The target was a DNA mimic protein DMP19 C-terminal domain-containing protein from Leptospira, and the sequence used may cover just one of its domains.

Target sequence: MLISLSESKKSDFGKKDFLKQSKEQKVFSTIWSLESEVNNGGFTQYFSNGSAETVHFLIEALKTIGAEKMAQICSDAIKVAFPKGLPSDPQKISNEASEFPDGVLENLESIDSKFYEYPDNLTELLFDFVSKNSKDFGEIEKTS

The site was a mostly helical surface with several aromatic side chains, and the starting design was a 63-residue minibinder that laid two helices across it.

Starting binder sequence: SLAEYLEPVYAEAVEQLADAQRKLARAIEEGAPEREIRMYEIWVEALIEFIEEAEKMLEELAQ

The binder's first helix ran past target F137, F28 and W32, while its second covered target Y116, Y118, W32 and F127. All structures and binding changes described here came from computational prediction, and none was observed in an experiment. Each trial mutated the template, meaning the best binder so far.

Trial 1 made S1V, Y5W and L6M at the binder's N-terminal end. S1 had shared a backbone hydrogen bond with target G138, Y5 had touched target Q25, F28 and F137, and L6 had touched F28. The variant ranked worse than the template. The G138 bond disappeared and W5 kept only F137, although M6 added target F127. A loosened helix end may explain the drop, but no single mutation could be blamed.

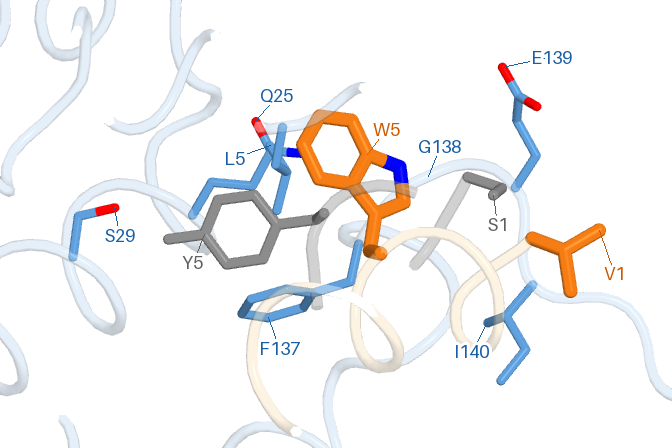
Y5W and S1V near target Q25, F137 and G138, with old side chains in gray, new ones in orange and target residues in blue. Here and below, any dashes link polar atoms that lie close in one sampled model; the text follows the consensus of the predictions, so the two can differ.

In trial 2, L2Y replaced a first-helix leucine that lay against target V130, S134 and F137. This design was predicted to bind far more weakly. The tyrosine retained only V130, suggesting that its long, polar-tipped ring fitted poorly in a spot that suited leucine.

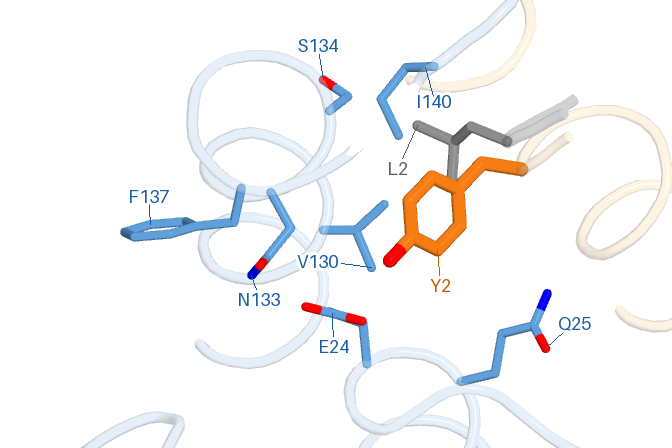
L2Y beside target V130, S134 and F137.

Trial 3 introduced I42T in the second helix, where isoleucine had rested on target Y116 and Y118. It scored above the template and replaced it. Threonine kept both tyrosines, while binder W43 shifted from target W32, E35 and S36 toward N40. A smaller, more polar side chain may have suited this edge of the site, though the contacts gave no clear reason.

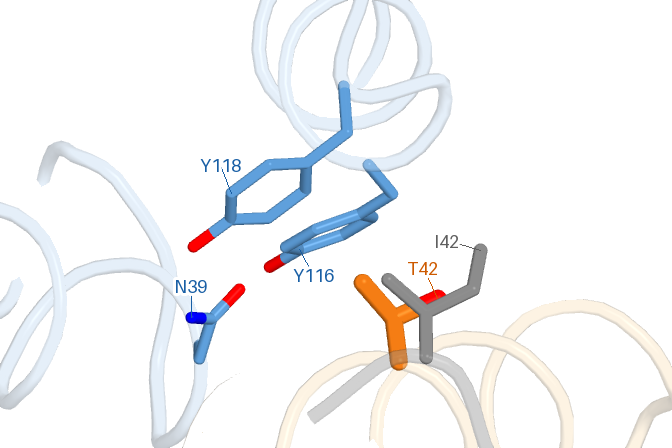
I42T with target N39, Y116 and Y118.

Trial 4 combined E15I, E49Q and A54V. E15 had grazed target K9, E49 had hydrogen-bonded to target N121 and touched T123, and A54 had met target F127. The ranking hardly moved, and the template stayed. I15 had no stable partner, while Q49 and V54 preserved the old contacts, consistent with an amide being able to hydrogen-bond in place of the acid.

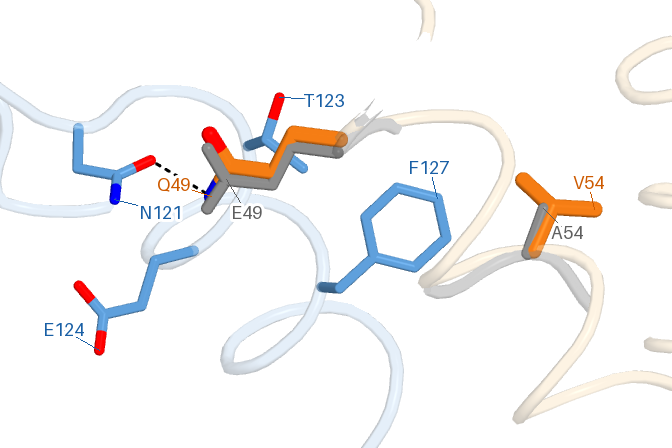
E49Q and A54V near target N121, T123 and F127.

In trial 5, A13G removed a first-helix methyl group that sat against target W32. Predicted binding weakened. Glycine only brushed the tryptophan, so the cost probably came from lost packing, glycine's poor helix propensity, or both.

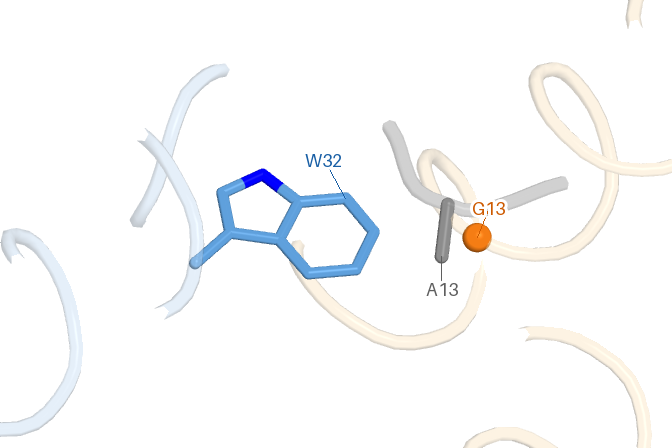
A13G opposite target W32.

Trial 6 made E15R, A46V and E53K. E15 had been in marginal contact with target K9, as had A46 with target E35, Y118 and T123, while E53 had lain against target T123 and F127. The design was predicted to bind more tightly, and all three mutations were carried forward. V46 packed against Y118, K53 kept F127, and R15 just reached target S8. Binder W43 also returned to target W32, E35 and S36. Valine may have filled a gap, but its effect was not separated from the two charge reversals.

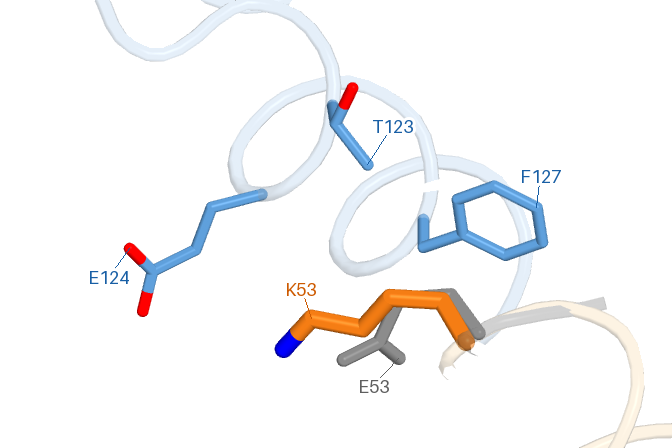
E53K beside target T123, E124 and F127.

Trial 7 used E12D to shorten a first-helix side chain that had skimmed target W32 and the target's N-terminal segment. The variant scored level with the template and was not kept. D12 formed a hydrogen bond to W32, and others appeared elsewhere, but lost packing at binder M39 and M57 may have offset them.

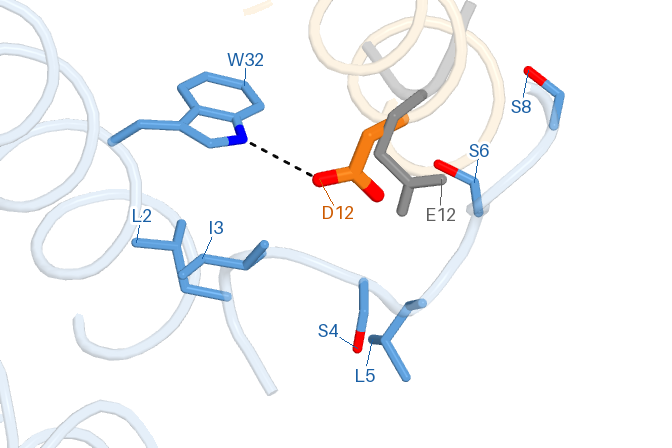
E12D near target I3, S4, L5, S8 and W32.

Trial 8 brought together R15M, R35F and F50Y. R15 had grazed target S8, R35 had formed a salt bridge with target E109, and F50 had sat among target F28, W32, T123 and F127. The result scored below the template. Neither M15 nor F35 held a steady contact, while Y50 kept its neighbors and added target L126. Losing the salt bridge or placing a hydroxyl in a largely nonpolar pocket could each have been responsible.

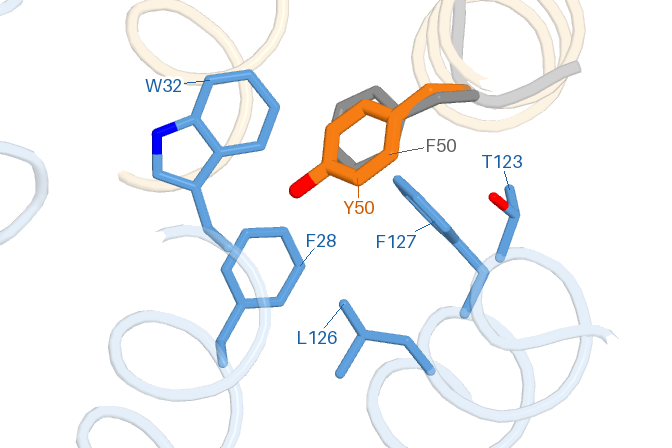
F50Y among target F28, W32, T123, L126 and F127.

In trial 9, R15Y, D19W and Y40L changed peripheral residues with only glancing contacts: R15 with target S8, D19 with target L2, and Y40 with target N39 and N40. Predicted binding was essentially unchanged, so the template stood. The new rings lay against target I3 and L2, and L40 had no lasting contact. Any benefit may have been cancelled as binder M39 lost packing and E49 lost its hydrogen bond.

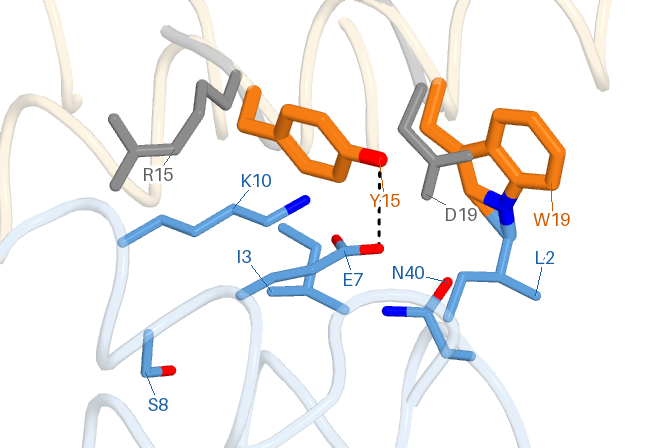
R15Y and D19W near target L2, I3 and S8.

Trial 10 made Y5H, W43T and K53G. Y5 had contacted target Q25, F28 and F137, W43 had spanned target W32, E35, S36 and N39, and K53 had leaned on target F127. This variant ranked far worse. It could not be placed reliably on the target, leaving its contacts unknown. Removing the large tryptophan was a plausible cause, though a glycine within the helix or the histidine may also have contributed.

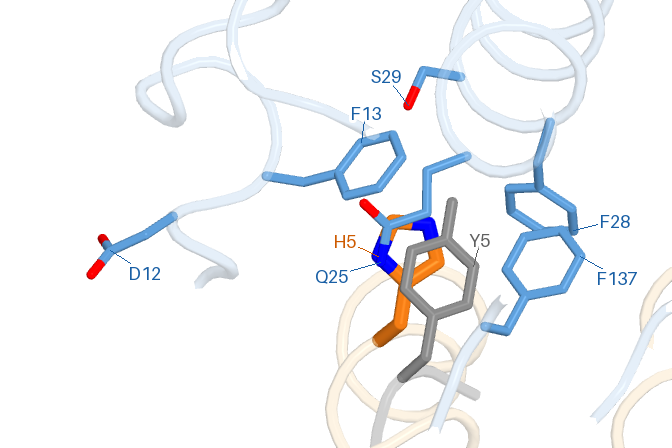
Y5H with target Q25, F28 and F137.

Trial 11 put Y5W, R15P and K23R into the first helix. Y5 had rested on target Q25, F28 and F137, R15 had brushed target S8, and K23 had hydrogen-bonded to target N40. The design ranked alongside the template and was set aside. W5 kept the tyrosine's partners and added target Q21, P15 made no steady contact, and R23 lost the hydrogen bond. These changes may have balanced out, or each may have mattered little.

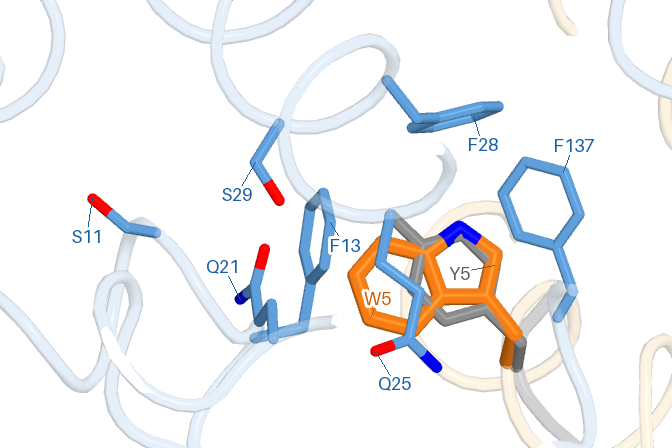
Y5W near target Q21, Q25, F28 and F137.

Trial 12 combined Y5F, V9Y and M39P. Y5 had the same partners as before, V9 had touched only target F28, and M39 had covered target N39, N40 and Y116. The variant scored about the same as the template, which was retained. F5 preserved the packing, and Y9 spread over target F13, G14, F28, S29 and W32, hydrogen-bonding to the G14 backbone. P39 kept only Y116. Proline's lost contacts or its strain on the helix may have masked a gain at position 9.

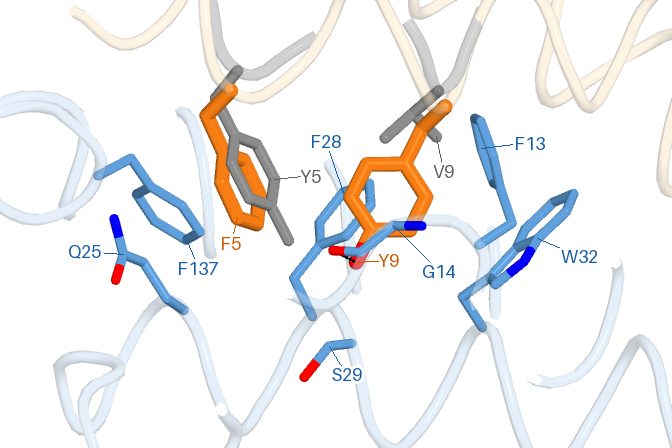
V9Y and Y5F among target F13, G14, F28, W32 and F137.

In trial 13, Y5R alone replaced the ring that lay against target Q25, F28 and F137. There was no appreciable change in rank, and tyrosine stayed. Arginine exchanged that packing for a hydrogen bond to the F137 backbone, implying that binder position 5 did not strictly need an aromatic residue.

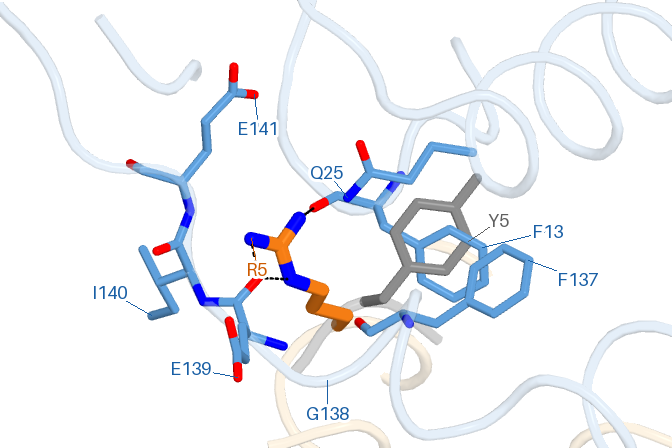
Y5R beside target Q25, F137 and G138.

Trial 14 made Y5F, V9Y and R35L. Y5 had met target Q25, F28 and F137, V9 had met F28, and R35 had been salt-bridged to target E109. The design ranked better and became the template. F5 kept the same neighbors, Y9 reached target F13, F28, S29 and W32, and L35 lay against target E109, S113 and Y116. Broader packing on both helices was a likely reason. The difference from trial 12 could have come from adding L35, keeping M39, or both.

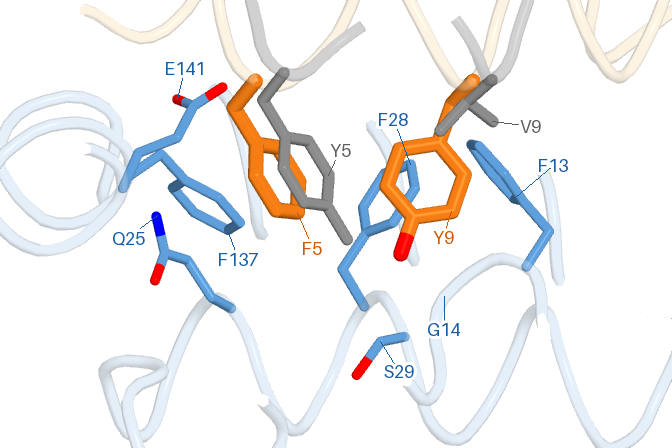
Y5F and V9Y near target F13, Q25, F28, S29 and F137.

Trial 15 introduced L6F, Y9N and A54Y. L6 had bridged target F28 and F127, Y9 had covered target F13, F28, S29 and W32, and A54 had sat against F127. The variant scored far below the template. F6 contacted target F28, V130 and F137, N9 kept only F13 and F28, and Y54 scarcely met F127. Two bulky rings may have disturbed the fit while asparagine gave up packing, but their shares were unresolved.

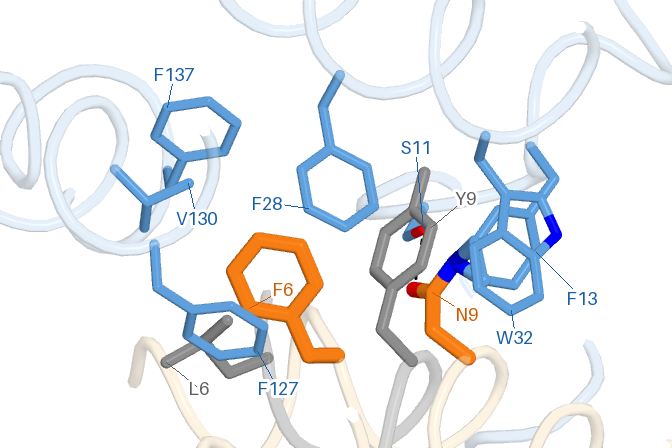
Y9N and L6F among target F13, F28, W32, F127 and V130.

In trial 16, A54I enlarged the second-helix alanine facing target F127. Predicted binding stayed about the same, and alanine was retained. Isoleucine touched the same ring and found no further partner, so its extra bulk apparently added little.

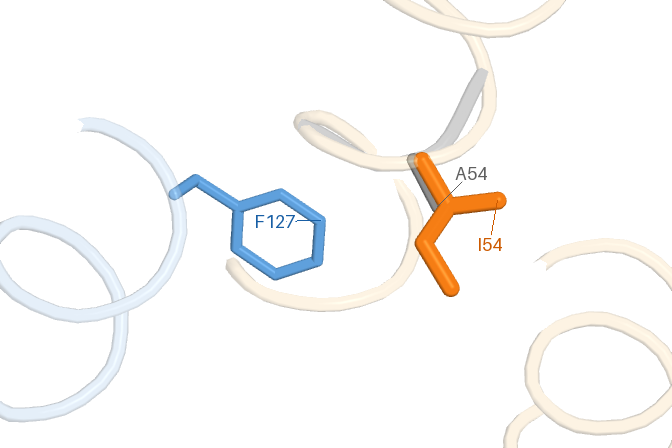
A54I opposite target F127.

Trial 17 made E4Q, E12R and M39V. E4 had no regular target contact, E12 had rested on target W32, and M39 had touched target N39, N40, G41 and Y116. The design ranked on a par with the template and was not adopted. Q4 remained free, R12 kept W32, and V39 kept only Y116, while binder L35 lost its packing. Those contacts early in the second helix may have been dispensable, unless the other mutations compensated.

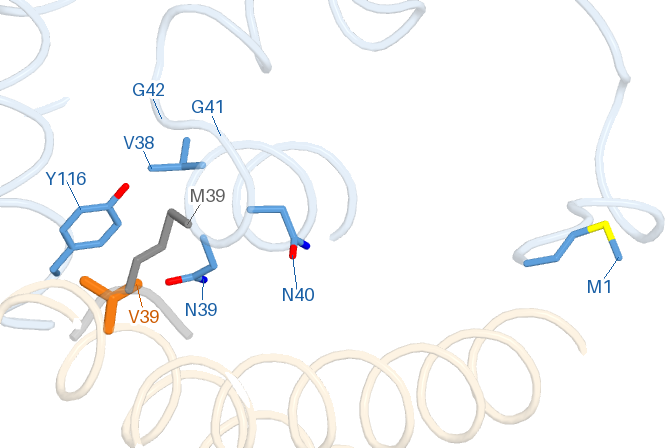
M39V near target N39, N40, G41 and Y116.

In trial 18, E49L replaced the second-helix glutamate that hydrogen-bonded to target N121 and touched T123. It scored roughly even with the template, which stayed in place. Leucine kept T123 without the hydrogen bond, and binder K53 gained a salt bridge with target E124 that may have made up the difference.

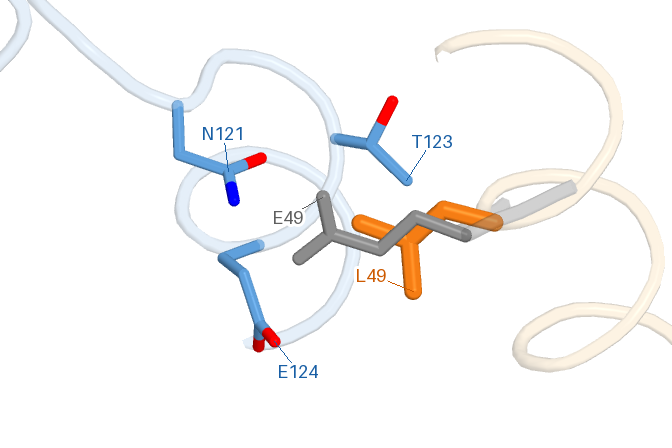
E49L beside target N121, T123 and E124.

Trial 19 made A13L at the first-helix alanine lying against target W32. The variant was predicted to bind far more weakly. Leucine still touched W32, but binder L2 lost target V130 and F137, and binder F5 lost target Q25. The larger side chain probably acted as a wedge, displacing the start of the helix. Together with A13G, this suggested a space sized for a methyl group.

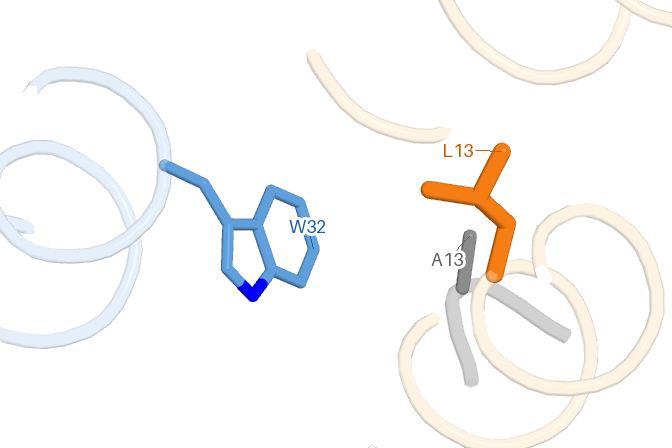
A13L opposite target W32.

The best design overall came from trial 14 and carried Y5F, V9Y, E15R, R35L, I42T, A46V and E53K. It ranked far better than the starting binder, and its interface was predicted with confidence.

Final binder sequence: SLAEFLEPYYAEAVRQLADAQRKLARAIEEGAPELEIRMYETWVEVLIEFIEKAEKMLEELAQ

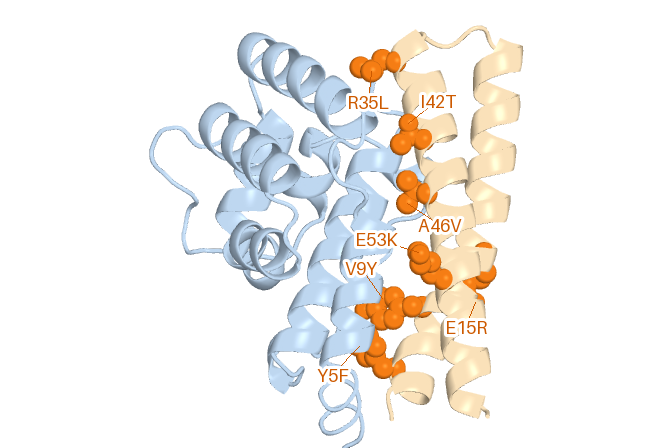
The final complex, with the target in pale blue, the binder in pale orange and side chains that differ from the start as orange spheres.

The predictions favored a binder that covered target F28, W32 and F127 with closely fitting, mostly nonpolar side chains. Single mutations gave the clearest evidence at binder position 2, where leucine outranked tyrosine, at 13, where alanine outranked both glycine and leucine, and at 42, where threonine outranked isoleucine. Binder L6, Y9, W43 and F50 formed the center of the modelled interface, with L35 and V46 reaching target Y116 and Y118, although these positions were only ever changed in combinations. Binder positions 5, 12, 15 and 49 accepted varied chemistry, and 54 accepted alanine, valine or isoleucine.

The changes to avoid, by the same predictions, were tyrosine at binder position 2 and shrinking or enlarging A13. Less certainly, they included small polar replacements for Y9 or W43 and new rings at positions 6 and 54. Extra hydrogen bonds and peripheral contacts did not reliably improve predicted binding, which seemed to depend more on matching side-chain size to the target's aromatic surface.